Designing a nanobody against chicken ciliary neurotrophic factor

The target is ciliary neurotrophic factor from Gallus gallus, a helical cytokine that supports neuron survival. The site considered here is mostly helical and mixes small and large nonpolar side chains with polar and charged ones.

Target sequence: MAAADTPSATLRHHDLCSRGIRLARKMRSDVTDLLDIYVERQGLDASISVAAVDGVPTAAVERWAEQTGTQRLLDNLAAYRAFRTLLAQMLEEQRELLGDTDAELGPALAAMLLQVSAFVYHLEELLELESRGAPAEEGSEPPAPPRLSLFEQKLRGLRVLRELAQWAVRSVRDLRQLSKHGPGSGAALGLPESQ

Starting nanobody (VHH) sequence: ELQLVESGGGLVQAGGSLTVSCAASGRTSSGFSAGWSRQAPGKERELVAGILNDGFIYYADSVKGRFTISRDNAKNTLYLQMNSLKPEDTAMYYCAAYDFRRDARGRFTATWYWGQGTQVTVSG

All structures and binding outcomes here are computed, and none comes from an experiment. Residues are numbered sequentially along each chain, not by an antibody scheme. Each design changes the reference, meaning the best nanobody so far.

1. What does Ala110Leu, in CDR3, do to the starting nanobody? Prediction: It is computed to be unfavorable, so the start remains the reference. Neither version can be placed reliably on the target, leaving no contacts to explain the difference.

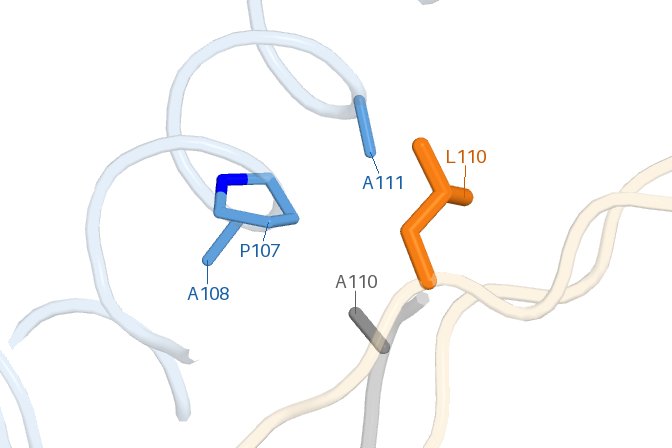
Ala110Leu near target Pro107, Ala108 and Ala111, with the old side chain gray, the new one orange and target residues blue. Throughout, dashed lines are the polar contacts of just the one model drawn; the discussion ignores those that don't recur across predictions.

2. How does Ala34Phe, in CDR1, fare? Prediction: It is predicted to improve binding greatly and becomes the reference. The nanobody now adopts a defined pose, although Phe34 only grazes target Leu114. So slight a contact hardly explains the gain. The ring may instead fill space within the nanobody and support its binding loops.

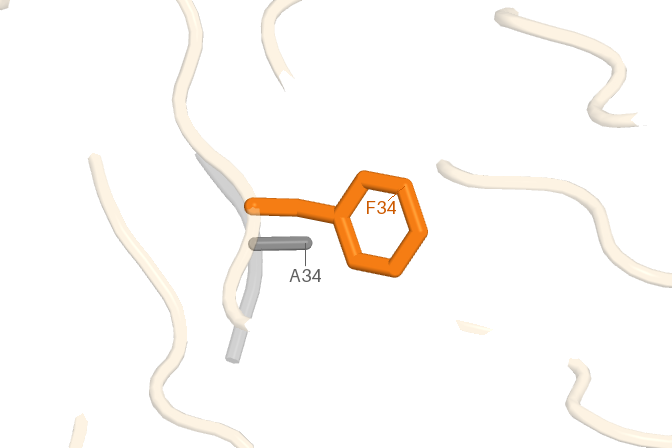
Ala34Phe, with no target residue near enough to be drawn.

3. What follows when Asp99Gln removes a charge from CDR3? Prediction: The change is predicted to be strongly deleterious and is dropped. Asp99 has no persistent target contact, yet with glutamine the pose becomes uncertain. Direct contacts offer no explanation, though aspartate may help shape the loop.

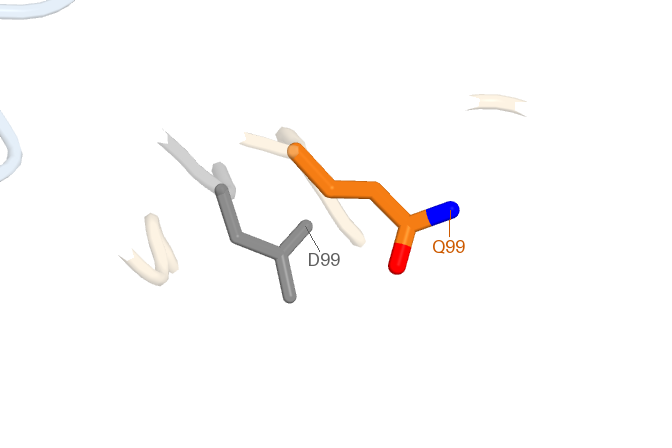
Asp99Gln, with no target residue within drawing range.

4. What is the effect of Phe100Leu in CDR3? Prediction: This is a poorer predicted binder, and the reference stands. Phe100 rests against target Asp30, Ala108 and Ala111, whereas leucine keeps only Ala111. CDR2 gains contacts with target Arg19, Gly20 and Leu23, but binder Tyr98 loses target Ala110, and binder Trp112 loses target Leu91 and Gly106. An aromatic ring probably spans the neighboring helices better than leucine can.

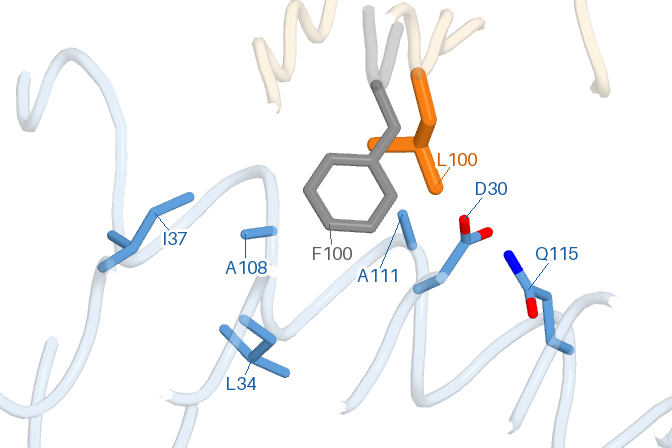
Phe100Leu among target residues including Asp30, Ala108 and Ala111.

5. How does Tyr58Asp, in CDR2, compare with the reference? Prediction: It is computed to be highly unfavorable and is discarded. Tyr58 lies against target Ser117 and Ala118, while the aspartate design has no dependable pose. A short, charged side chain probably covers these small residues poorly and is costly to remove from water.

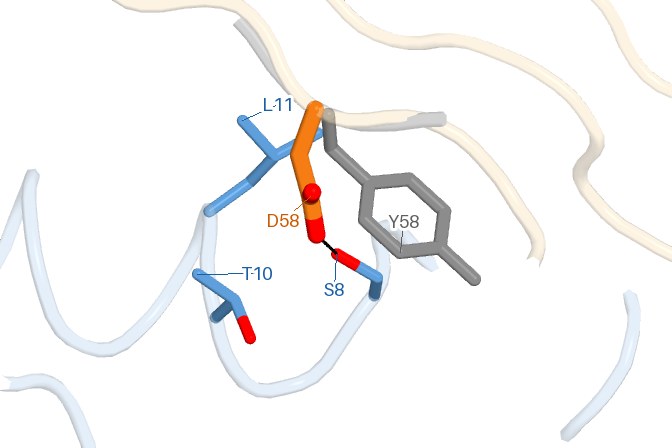
Tyr58Asp with target Ser8, Thr10 and Leu11, the old binder superimposed on the new pose.

6. With Phe34 in place, what does Ala110Val do in CDR3? Prediction: It is predicted to impair binding severely, so alanine stays. Binder Ala110 sits against target Pro107 and Ala108, and with valine no clear pose emerges. The fit may be too close to admit a branched side chain.

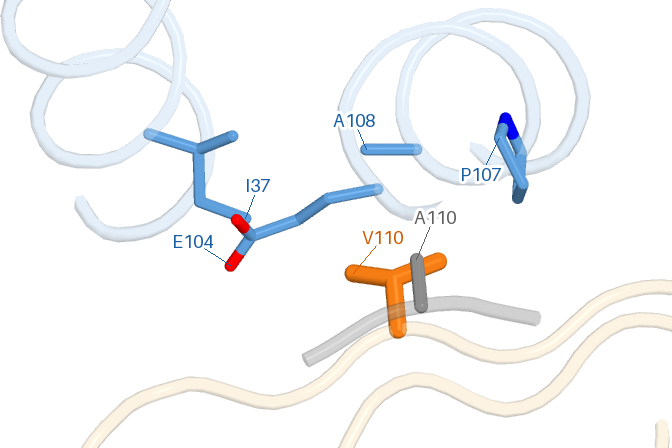
Ala110Val with target Ile37, Glu104, Pro107 and Ala108.

7. What happens when Phe56Trp enlarges a CDR2 ring? Prediction: The result is a far poorer predicted binder and is set aside. Phe56 contacts target Arg19, Leu23 and His122, but the tryptophan design cannot be positioned with confidence. The larger indole may not fit where these two helices meet.

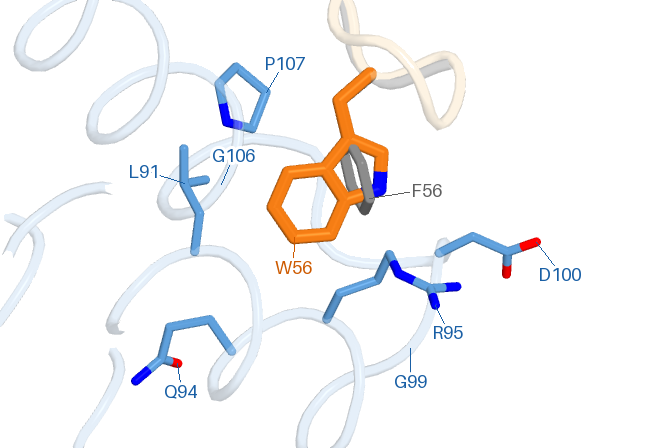
Phe56Trp with target residues including Leu91, Arg95 and Pro107, the old binder overlaid on the new pose.

8. Does Ile57Thr, in CDR2, alter predicted binding? Prediction: It is computed to be probably unfavorable, and isoleucine is kept. Either side chain only brushes target Ala118 and Tyr121. Elsewhere, CDR2 gains contacts with target Arg19, Gly20 and Tyr121, while the salt bridge from binder Lys64 to target Glu124 disappears, as does CDR3 packing by Tyr98 on target Ala110 and by Phe100 on target Asp30. Any penalty seems indirect.

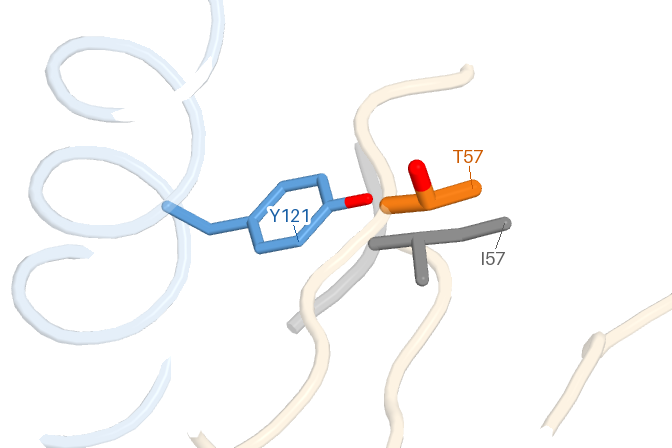
Ile57Thr beside target Tyr121.

9. How does Ala110Phe, in CDR3, fare? Prediction: It is predicted to be strongly deleterious and is not retained. Alanine's fit against target Pro107 and Ala108 gives way to an uncertain pose. Leucine, valine and phenylalanine all do worse than alanine here, which suggests a size limit.

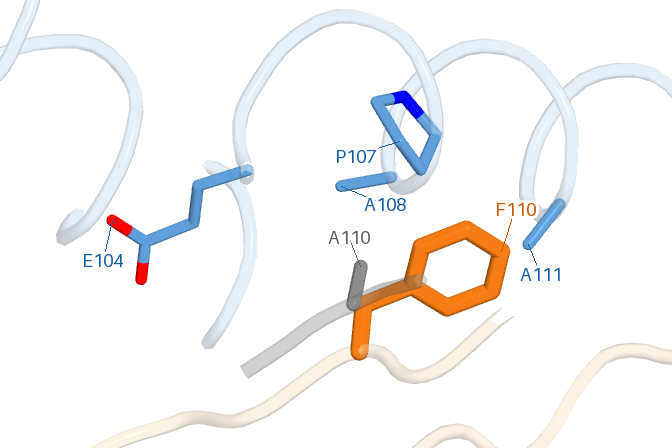
Ala110Phe with target Glu104, Pro107, Ala108 and Ala111.

10. What comes of Phe100Tyr + Trp112Tyr, both in CDR3? Prediction: The pair is predicted to be beneficial and joins Phe34 in the new reference. Tyr100 keeps target Ala111 and trades Asp30 and Ala108 for Lys26 and Gln115, polar neighbors that may suit its hydroxyl. The smaller ring of Tyr112 retains target Pro107 and Ala110 but gives up Leu91 and Gly106. Neither change is tested alone, so the credit cannot be divided.

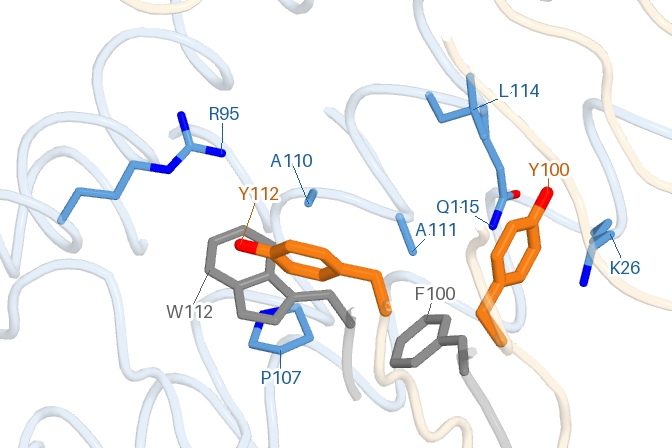
Phe100Tyr + Trp112Tyr with target residues including Lys26, Pro107, Ala110, Ala111 and Gln115.

11. What does Gly106Lys do in CDR3? Prediction: It is predicted to impair binding, so glycine stays. Both residues make only marginal contact with target Asp33, and lysine forms no salt bridge. Binder Tyr100 gains packing against target Asp30 and a hydrogen bond to the backbone of target Met112, so the contacts do not explain the loss. The loop may need glycine's backbone freedom.

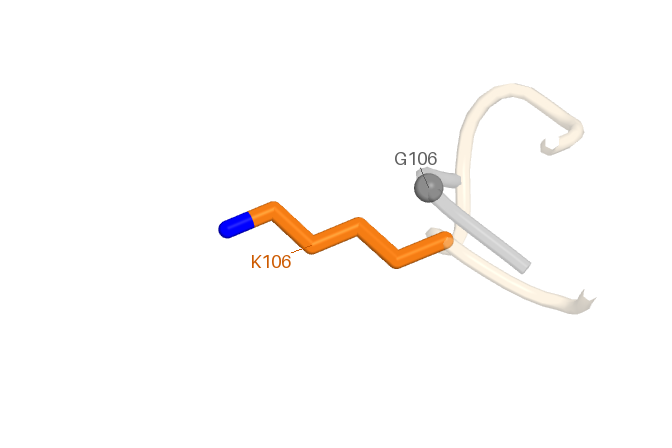
Gly106Lys, with no target residue close enough to appear.

12. What happens when Tyr58Phe removes a hydroxyl from CDR2? Prediction: This is a better predicted binder and becomes the reference. Phe58 keeps target Ser117 and Ala118 and adds Leu114 and Tyr121. Two close approaches between acids also vanish, binder Glu44 to target Glu92 and binder Asp61 to target Glu137. Taken with Tyr58Asp, this suggests that the largely nonpolar patch prefers a ring with no polar group.

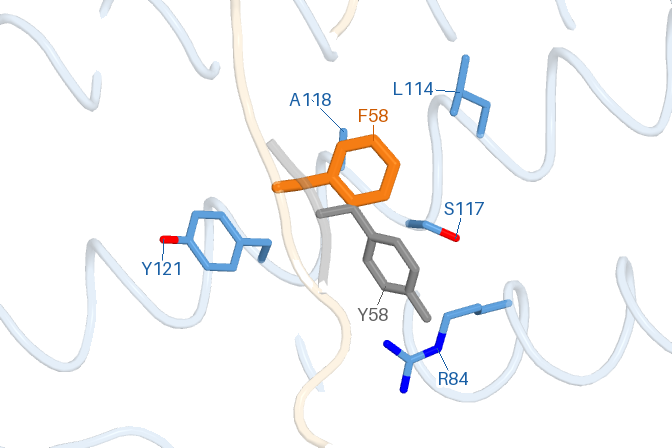
Tyr58Phe with target Arg84, Leu114, Ser117, Ala118 and Tyr121.

13. How does Ile57Ala + Phe108Leu, in CDR2 and CDR3 respectively, compare? Prediction: It is probably a poorer predicted binder, and neither change is kept. Binder residue 57 skims target Tyr121 before and after. Leu108 retains target Asp30 and Asp33 but loses phenylalanine's contact with Ile37, and binder Leu47 leaves target Leu114. These losses may outweigh the gains, which include a salt bridge from binder Asp54 to target Arg19, but neither change can be singled out.

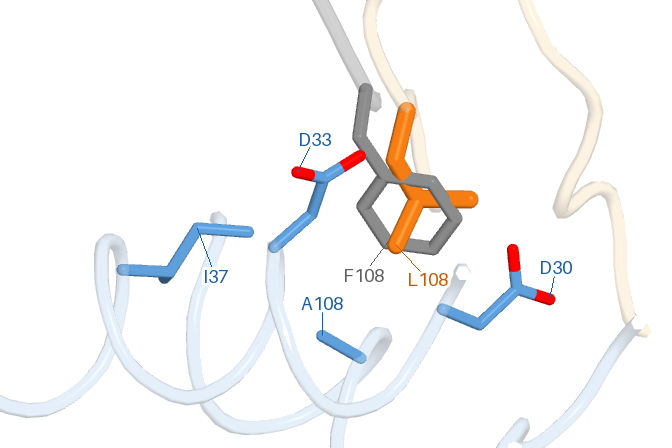
Phe108Leu with target Asp30, Asp33, Ile37 and Ala108.

14. What is the effect of Phe56Ser in CDR2? Prediction: It is computed to be probably unfavorable, and the reference holds. Phe56 here contacts target Arg19, Ala118, Tyr121 and His122, whereas serine meets only Leu23. Binder Leu52 gains target Gln115, but it and binder Leu47 lose target Leu114, and binder Asp61 again nears target Glu137. Given the tryptophan result, phenylalanine seems a good size for this spot.

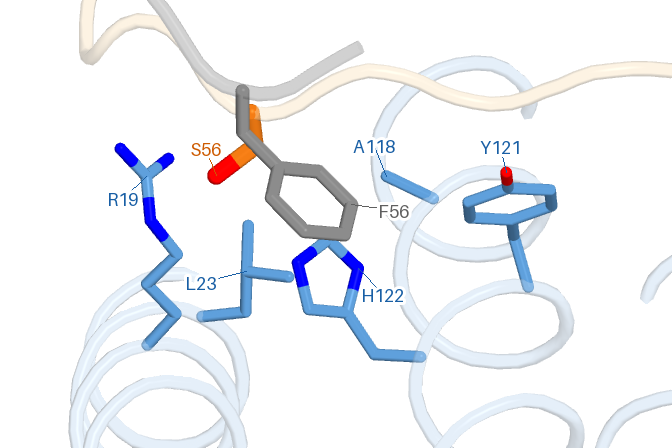
Phe56Ser with target Arg19, Leu23, Ala118, Tyr121 and His122.

The best overall is design 12, which carries Ala34Phe + Tyr58Phe + Phe100Tyr + Trp112Tyr. It is a far better predicted binder than the start, with a confidently modelled interface.

Final sequence: ELQLVESGGGLVQAGGSLTVSCAASGRTSSGFSFGWSRQAPGKERELVAGILNDGFIFYADSVKGRFTISRDNAKNTLYLQMNSLKPEDTAMYYCAAYDYRRDARGRFTATYYWGQGTQVTVSG

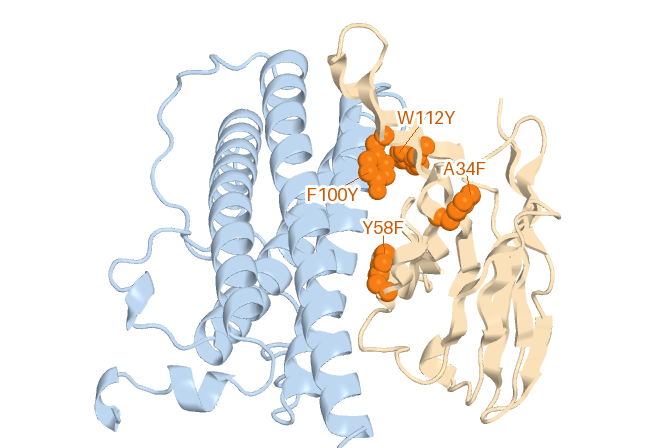
The final complex, with the target pale blue, the binder pale orange and side chains that differ from the start as orange spheres.

Against this target, the predictions favor aromatic rings laid across the helices. In CDR2, Phe56 and Phe58 cover target Arg19 and the surface from Leu114 to His122, with binder Leu47, Leu52 and Tyr98 also gathered around target Leu114. In CDR3, Tyr100 and Tyr112 are favored as a pair, Phe108 reaches target Ile37, and small Ala110 fits against target Pro107 and Ala108. Binder Phe34 is strongly favored despite little direct contact. Modelled salt bridges join binder Lys64, Arg102 and Arg107 to target Glu124, Asp33 and Glu104 respectively, though these positions are never varied.

In the binder, the predictions argue against enlarging Ala110, placing tryptophan at 56, aspartate at 58 or leucine at 100, and exchanging Asp99 for glutamine or Gly106 for lysine. With less certainty, they also favor keeping Ile57 and the rings at 56 and 108 over smaller side chains.